Student: How does a nanobody grip a surface with so little that is greasy? This site, on a DUF4625 domain-containing protein from Bacteroidota, is mostly strands lined with charged and polar side chains, beside a polar loop.

The target sequence is: MKKIAPFFLLLLANMYCSKNNGSSDDRVAPAITLSSPAQGQTFAGNQVVAITGTITDAEKIAEVHIHISNTDNGSLLVDIHRYPGTGNYALNETFTIPGNGTYRIQVIAKDNSANEGRTTVSISSN

The starting nanobody is: QVKLEESGGGSVQTGGSLRLTCAASGRTGSIKNMGWFRQAPGKEREFVSGIEWSDGFTGYADSVKGRFTISRDNAKNTVDLQMNSLKPEDTAIYYCAATTEWSGLNDPEKYGYWGQGTQVTVSS

Backbone model:
């Protein structure tokens, strides 16, 4: 007894894979890809650090936060808020190194469904 | 709403140790940072230590570095402050604080939720 079930199962699996891709998009946090700086990168004092990259989301990116903190006392040196309202955002910010030390750069992106993506890099100046 | 309760305060001699605990309850899933602040008689409230809830990133006031250690337990919704090598200058009311906003650790203006405080007294 030969059933068309193998073809139906194949078709349903293919359609189901497409459907699952669409269904899972609203649970996916924004993706953050930094082009610079690199984790652990060292800079000279007073050097301007470029913070560049791409943020993407299947919905809309509602908010982007960029925090730069002194790693010793946790003080906030830079607090940047952006509200792209798009599915793609080009990150392009700068930070002037104030002195010797270690600094944490945190990029946080939130979409309209409250999903939150985060990336963190540490840099230093000697 | 977030509710904070401090415990572990008390009296100790110079060189002694105390461990403070802050228990958070209510809408704790929205907490971004927790911290400890202190206020001595006749002085303004000052930052002691803070911790980011998700990453565990910490910060300390200069006056407590190397002596105090902040830690968190996300499962228990608690933050602890281990205070070693205590000095009379550490005498104060210690307050736990929490914020639901993305912020730095050391600015009291960014903390919207505060405990009632616990007294720490360090004698000579």
């Amino acid at each position: 007894m030969k059933k068309i079930a193998p073809f139906f199962l194949l078709l349903l699996a293919n359609m189901y894979c497409s459907k699952n891709n669409g269904s899972s998009d609203d649970r996916v946090a924004p993706a953050i890809t930094l082009s610079s700086p690199a984790q652990g990168q060292t800079f000279a004092g007073n050097q301007v650090v470029a913070i560049t990259g791409t943020i993407t989301d299947a919905e809309k990116i509602a908010e982007v936060h960029i925090h730069i903190s002194n790693t010793d006392n946790g003080s906030l040196l830079v607090d940047i808020h952006r509200y792209p309202g798009t599915g793609n955002y080009a990150l392009n910010e700068t930070f002037t190194i104030p002195g010797n030390g270690t600094y944490r750069i945190q990029v946080i992106a939130k979409d309209n469904s409250a999903n939150e993506g985060r990336t963190t890099v540490s840099i230093s100046s000697n | 709403q977030v509710k904070l309760e401090e415990s572990g305060g008390g009296s100790v001699q110079t060189g002694g140790s105390l461990r403070l605990t802050c228990a958070a309850s209510g809408r704790t899933g929205s907490i971004k940072n927790m911290g400890w602040f202190r206020q001595a008689p006749g002085k303004e409230r000052e930052f002691v230590s803070g911790i980011e809830w998700s990453d565990g990133f910490t910060g300390y006031a200069d006056s407590v570095k190397g002596r105090f250690t902040i830690s968190r337990d996300n499962a228990k919704n608690t933050v602890d402050l281990q205070m070693n090598s205590l000095k009379p200058e550490d005498t104060a009311i210690y307050y736990c604080a929490a914020t639901t906003e993305w912020s730095g650790l050391n600015d009291p203006e960014k903390y919207g939720y505060w405990g009632q405080g616990t007294q720490v007294t360090v004698s000579s």

Tutor: It has to pair polar groups well enough to repay the loss of their water, while covering what nonpolar surface there is. Every structure and outcome here reflects a computed picture of the interface, with nothing measured at the bench. Numbering is sequential along each chain, with no antibody scheme.

At the start, the binder's CDR1 offers Lys32 to target Glu116. In CDR2, Glu52 and Asp55 pair with target Arg104, with Phe57 lying alongside. CDR3 sets Trp102 on the strands and reaches the target loop at Gly74 and Ser75.

Student: What does K32E do?

Tutor: It ranks about the same, so the parent sequence stays. Lys32's salt bridge to target Glu116 gives way to one between Glu32 and target Arg118, while binder Trp102 loses its packing against target Lys110 and Glu116. Either charge can apparently find a partner here.

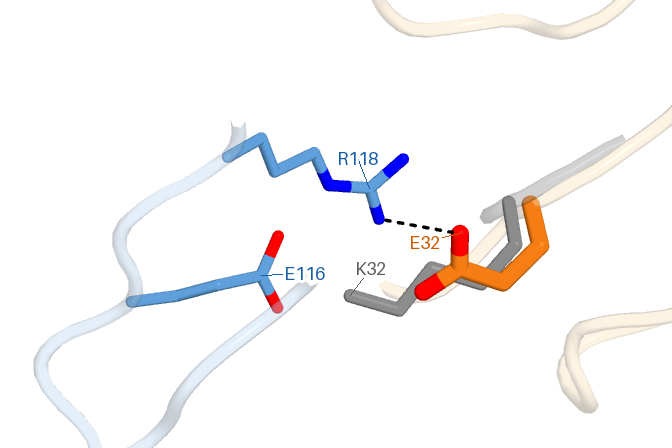
K32E beside target Glu116 and Arg118, with the old side chain gray, the new one orange and target residues blue. Here and below, any dashes link polar atoms that lie close in one sampled model; a bond that most other predictions lack is treated as absent in the text.

Student: And F57D?

Tutor: The calculation strongly disfavors it. Phe57 covers target Ser69, Thr71, Gly74 and Arg104; with aspartate, no reliable binding arrangement emerges. A small carboxylate probably cannot replace that broad ring, even with an arginine nearby.

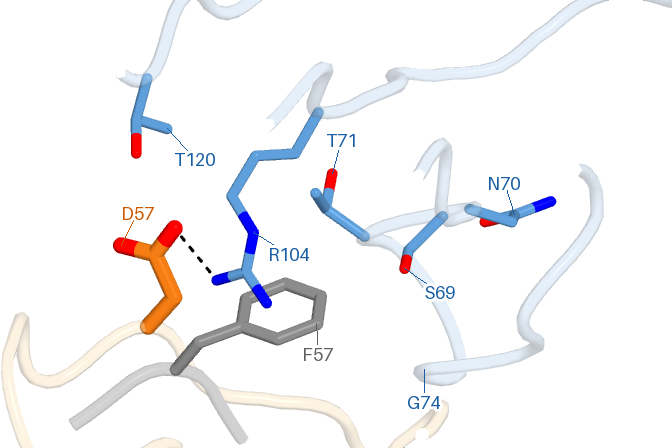
F57D with target Ser69, Thr71, Gly74 and Arg104.

Student: What about F57Y/W102Y?

Tutor: This candidate ranks better and becomes the parent sequence. Tyr57 keeps most of the ring's contacts, leaving target Gly74 but hydrogen bonding to the backbone of target Asn70. Trp102 lay across target Glu63, His65, Ile108, Lys110 and Glu116; the smaller Tyr102 rests on target His67 and Ile108 and hydrogen bonds to Arg118. Binder Asn106 also gains a hydrogen bond to target Ser75. Neither mutation can take the credit alone.

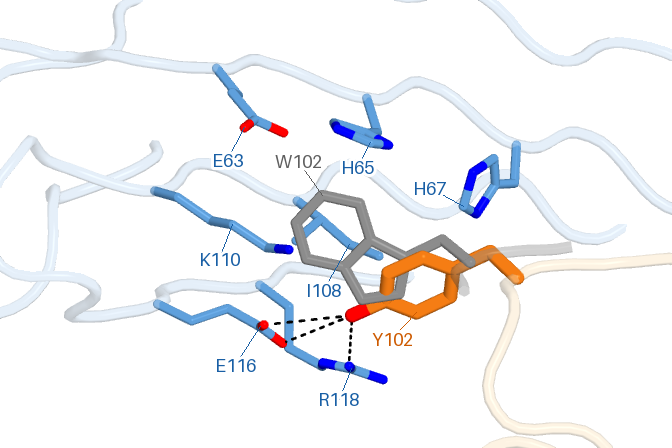
W102Y among target His65, His67, Ile108, Glu116 and Arg118.

Student: How does K32E/Y57F/G104E/N106M fare?

Tutor: It is predicted to bind better, and all four mutations are carried forward. Lys32 had no lasting contact in the parent sequence, whereas Glu32 pairs with target Arg118, despite the like charge of nearby Glu116. Phe57 gives up the bond to target Asn70 and regains Gly74. In CDR3, Glu104 leans on target Leu76, which glycine only grazed, and Met106 trades a hydrogen bond to target Ser75 for packing along Asn73 and Ser75.

The framework engages further, with binder Tyr60 bonding backbone to backbone with target Asn73 and binder Lys65 pairing with target Asp72. Meanwhile binder Leu105 leaves target Gly74, and binder Tyr102 loses its bond to Arg118. Fuller coverage of the loop may outweigh those losses.

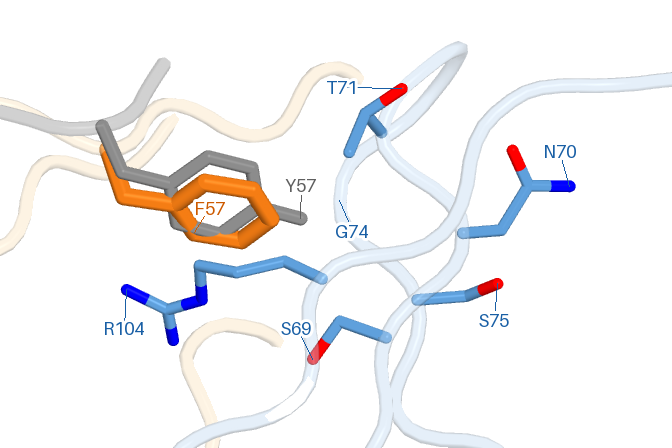
Y57F with target Ser69, Asn70, Thr71, Gly74 and Arg104.

Student: What happens with G59N?

Tutor: It ranks far worse, and the complex has no dependable geometry. Binder Gly59, in CDR2, just brushes target Asn73 and Gly74. A side chain may crowd that loop, or CDR2 may need glycine's backbone freedom.

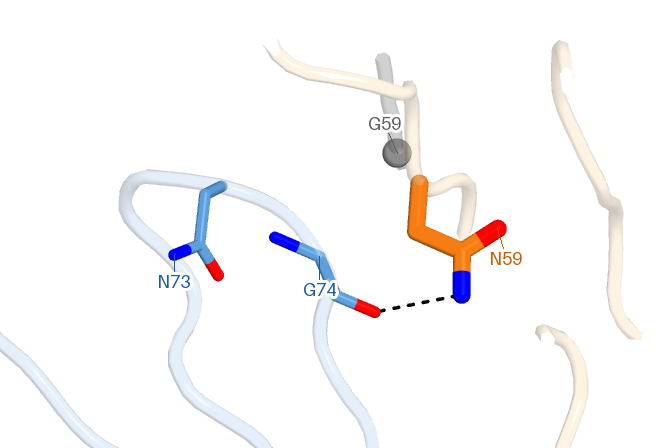
G59N next to target Asn73 and Gly74.

Student: E52Q removes a charge. What follows?

Tutor: The calculation favors it, making it the new parent sequence. Glu52's salt bridge to target Arg104 becomes hydrogen bonds from Gln52 to both Arg104 and target Gln106. Binder Tyr102 shifts off target His67 toward Lys110 and Glu116, hydrogen bonding to the latter. Binder Asp55 already pairs with Arg104, so an amide that both donates and accepts hydrogen bonds may suit this spot more than another acid.

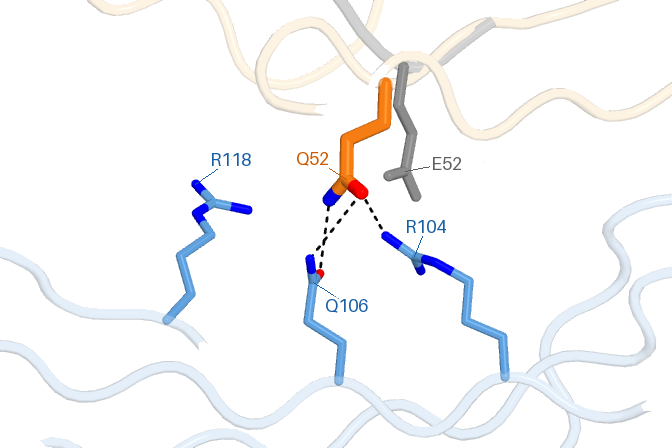
E52Q with target Arg104, Gln106 and Arg118.

Student: And E32K/D55Y/F57L/E104D?

Tutor: That is predicted to destabilize the complex greatly, leaving no trustworthy placement. It removes the acids that pair with target Arg118 and Arg104, replaces the Phe57 ring, and shortens the side chain touching target Leu76. Any of these could contribute.

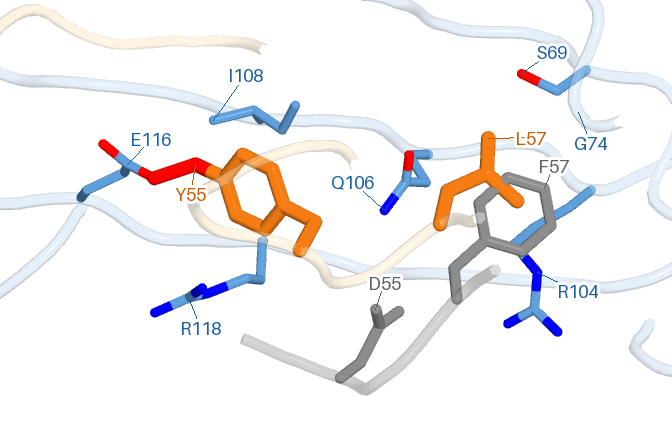
F57L and D55Y near target Ser69, Gly74, Arg104 and Gln106.

Student: What about Y102W/S103P in CDR3?

Tutor: It ranks far worse. Tyr102 spans target His65, Ile108, Lys110 and Glu116, but Trp102 holds no consistent contact. Pro103 presses against target His67 and Leu76, where serine only skimmed His67, and binder Lys65 loses its salt bridge to target Asp72. Proline may constrain CDR3 so that the ring cannot settle, though the two effects are inseparable.

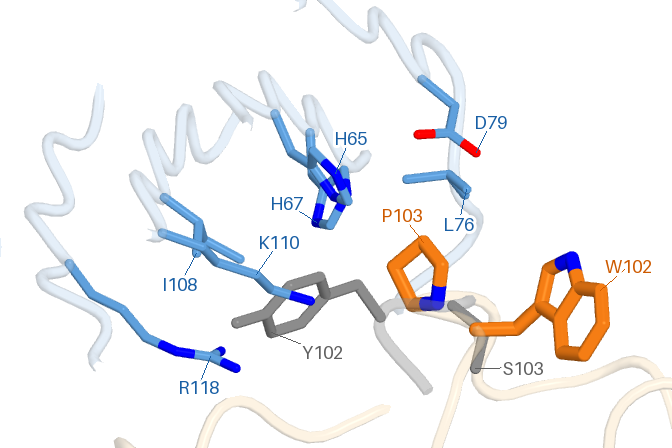
Y102W and S103P near target His65, His67, Leu76 and Ile108.

Student: How does Q52E/Y102W/E104G/M106D compare?

Tutor: It is predicted to bind worse. Glu52 restores the salt bridge to target Arg104, and Trp102 spreads from target His67 to Arg118 but lacks tyrosine's hydrogen bond to Glu116. Gly104 hardly reaches target Leu76. Asp106 hydrogen bonds to target Ser75 but leaves Asn73 and Gly74, which methionine covered. Binder Tyr60 moves its backbone bond to target Asp72, and binder Leu105 returns to Gly74. Much of this resembles the starting interface.

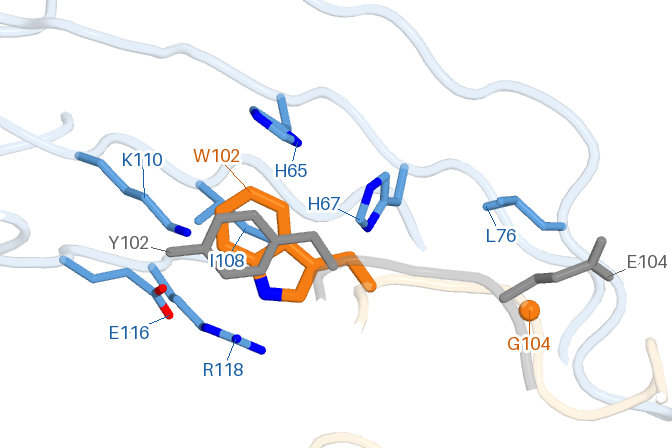
Y102W and E104G with target His67, Leu76, Ile108 and Arg118.

Student: And Q52D/Y102W?

Tutor: This pair is strongly disfavored. Asp52 forms a salt bridge with target Arg104 but loses glutamine's bond to target Gln106. Trp102 leaves target Lys110 and Glu116, settling along His65, Ile66, His67 and Ile108 and hydrogen bonding to His67 and Gln106. The contacts alone don't explain so large a drop.

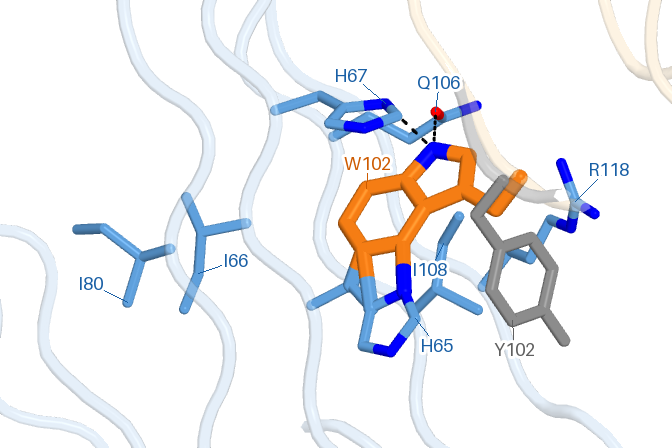
Y102W beside target His65, Ile66, His67, Gln106 and Ile108.

Student: What comes of D55Y/F57K/Y102T/E104D?

Tutor: It ranks far worse, with no credible docking. The rings at binder positions 57 and 102 are gone, and Glu104 is shortened. Losing Asp55 while adding Lys57 also puts positive charge near target Arg104, which is plausibly repulsive.

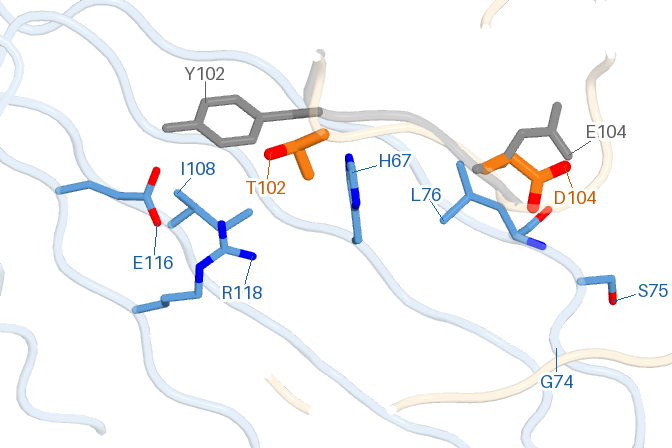
Y102T and E104D, laid onto the parent sequence's pose, near target His67, Leu76 and Ile108.

Student: What about S103H alone?

Tutor: The calculation disfavors it. His103 sits against target His67, which serine scarcely met, but binder Tyr102 loses its packing with target His65, Ile108 and Lys110. The new contact seems to displace a more useful one.

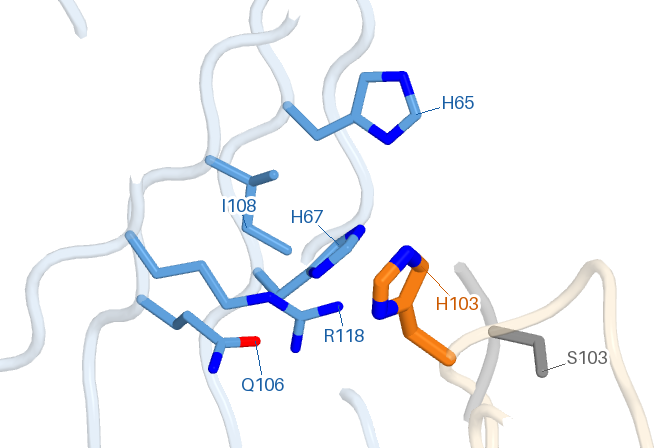
S103H with target His65, His67 and Ile108.

Student: And S54Y/F57S/Y102E/E104V?

Tutor: Predicted binding is far worse, and the nanobody finds no clear position. Ser54 only grazed target Arg118, and Glu104 touched target Leu76, but their replacements can't be judged here. Losing both aromatic rings is a likely cause, especially with an acid placed near target Glu116.

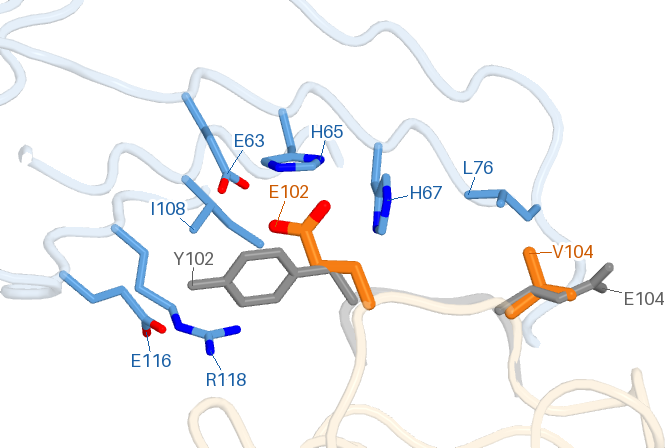
Y102E and E104V, laid onto the parent sequence's pose, near target Leu76, Ile108 and Glu116.

Student: How about F57D/T58Y/G59H/Y102H?

Tutor: It ranks far worse, without a convincing complex. It includes F57D, already strongly disfavored alone, and adds bulk at binder positions 58 and 59, which lie lightly against target Asn73 and Gly74. Whether histidine could replace Tyr102 over target Ile108 remains open.

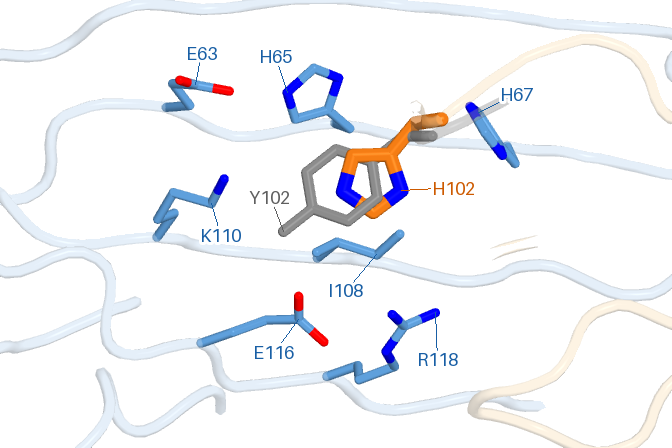
Y102H, laid onto the parent sequence's pose, among target His65, Ile108, Lys110 and Glu116.

Student: What does Q52W/G59Q do?

Tutor: It is strongly disfavored, and the binding geometry becomes uncertain. Tryptophan removes the amide that links target Arg104 and Gln106, while glutamine again puts a side chain at binder position 59, beside the target loop. Either might be enough.

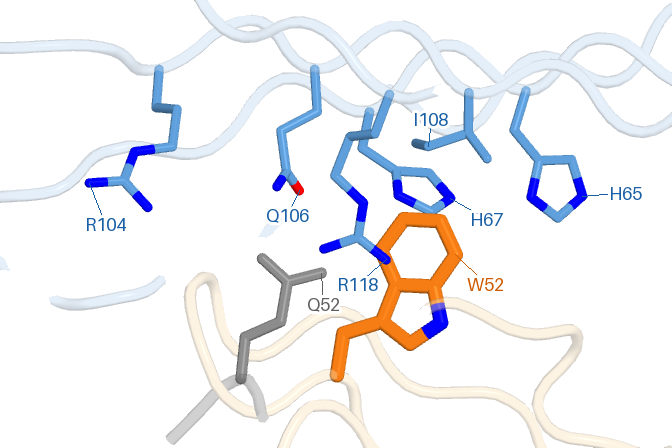
Q52W near target Arg104, Gln106 and Arg118.

Student: And F57N?

Tutor: It is predicted to destabilize the complex severely, with no well-defined arrangement. Neutral asparagine fares like aspartate, suggesting that the trouble is less the charge than the missing ring over target Ser69, Thr71, Gly74 and Arg104.

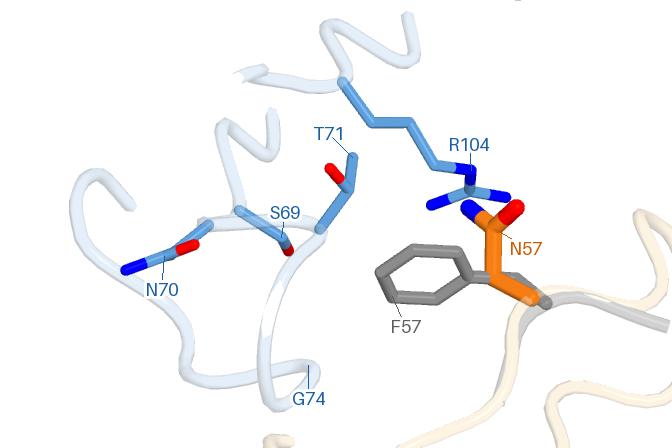
F57N, laid onto the parent sequence's pose, with target Ser69, Thr71, Gly74 and Arg104.

Student: What about S54W?

Tutor: It ranks better and is kept as the parent sequence. Ser54, in CDR2, hardly touched target Arg118, whereas Trp54 lies against both Arg118 and target Thr120, with other contacts unchanged. An indole can stack on arginine and cover threonine's methyl group, which probably explains the gain.

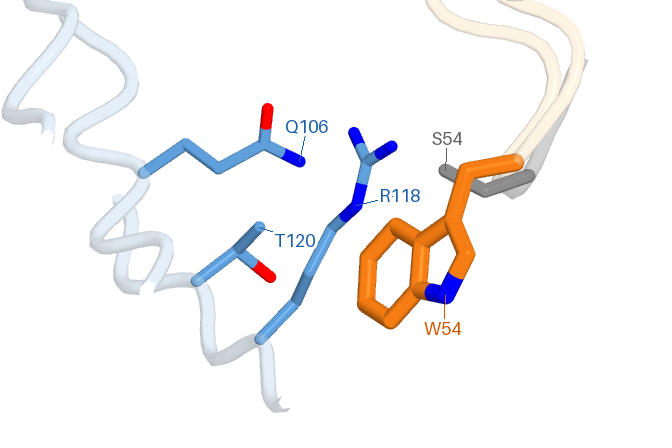
S54W with target Gln106, Arg118 and Thr120.

Student: And M106N?

Tutor: It is predicted to bind far worse. Met106 runs along target Asn73, Gly74 and Ser75, while asparagine keeps only Ser75. Binder Tyr60 switches its backbone bond from target Asn73 to Asp72, and new contacts from binder Glu104 to Ser75 and binder Leu105 to Gly74 evidently don't compensate. Methionine's long, flexible nonpolar chain appears to fit this loop better than a short polar one.

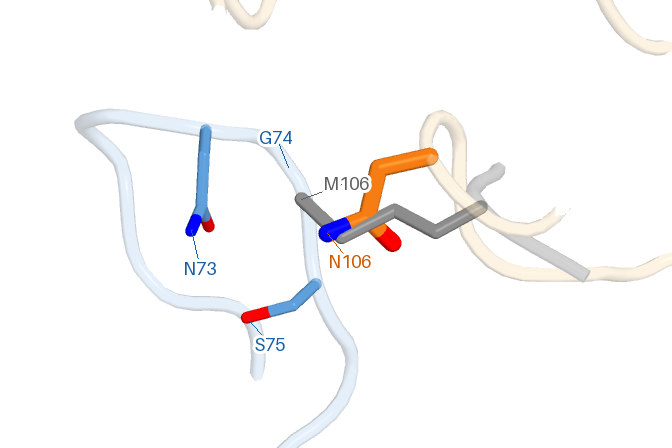
M106N beside target Asn73, Gly74 and Ser75.

Student: Which design is best overall?

Tutor: The S54W candidate, which carries K32E/E52Q/S54W/W102Y/G104E/N106M relative to the start. It ranks far better than the starting nanobody, and its interface is predicted with confidence.

Its sequence is: QVKLEESGGGSVQTGGSLRLTCAASGRTGSIENMGWFRQAPGKEREFVSGIQWWDGFTGYADSVKGRFTISRDNAKNTVDLQMNSLKPEDTAIYYCAATTEYSELMDPEKYGYWGQGTQVTVSS

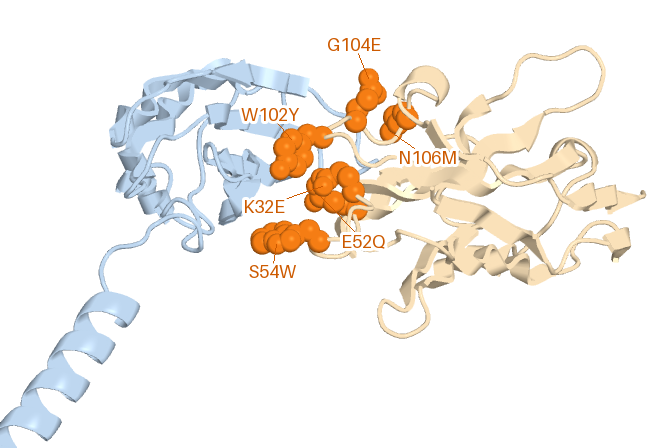
The final complex, with the target pale blue, the binder pale orange and side chains that differ from the start as orange spheres.

Student: So what does this target want from a binder?

Tutor: The predictions favor broad side chains laid over its polar surface, supported by well-placed polar partners. That means an aromatic ring at binder position 57 over target Ser69, Thr71 and Arg104, tryptophan at 54 against target Arg118 and Thr120, methionine at 106 along the target loop, and glutamine at 52 linking target Arg104 and Gln106. Tyr102 over target Ile108 and Glu116 also belongs to the favored set, though it is never changed alone.

The binder's Asp55 and Glu32 pair with the target arginines, its Glu104 touches target Leu76, and its framework Tyr60 and Lys65 hold the loop. Their individual worth is less certain, and Glu32 alone brings no gain.

The predictions argue against short polar residues at binder positions 57 and 106, an acid at 52, added bulk at 103, and replacing Gly59. Here an extra salt bridge or contact is no guarantee of a better rank, particularly when a neighboring ring loses its seat.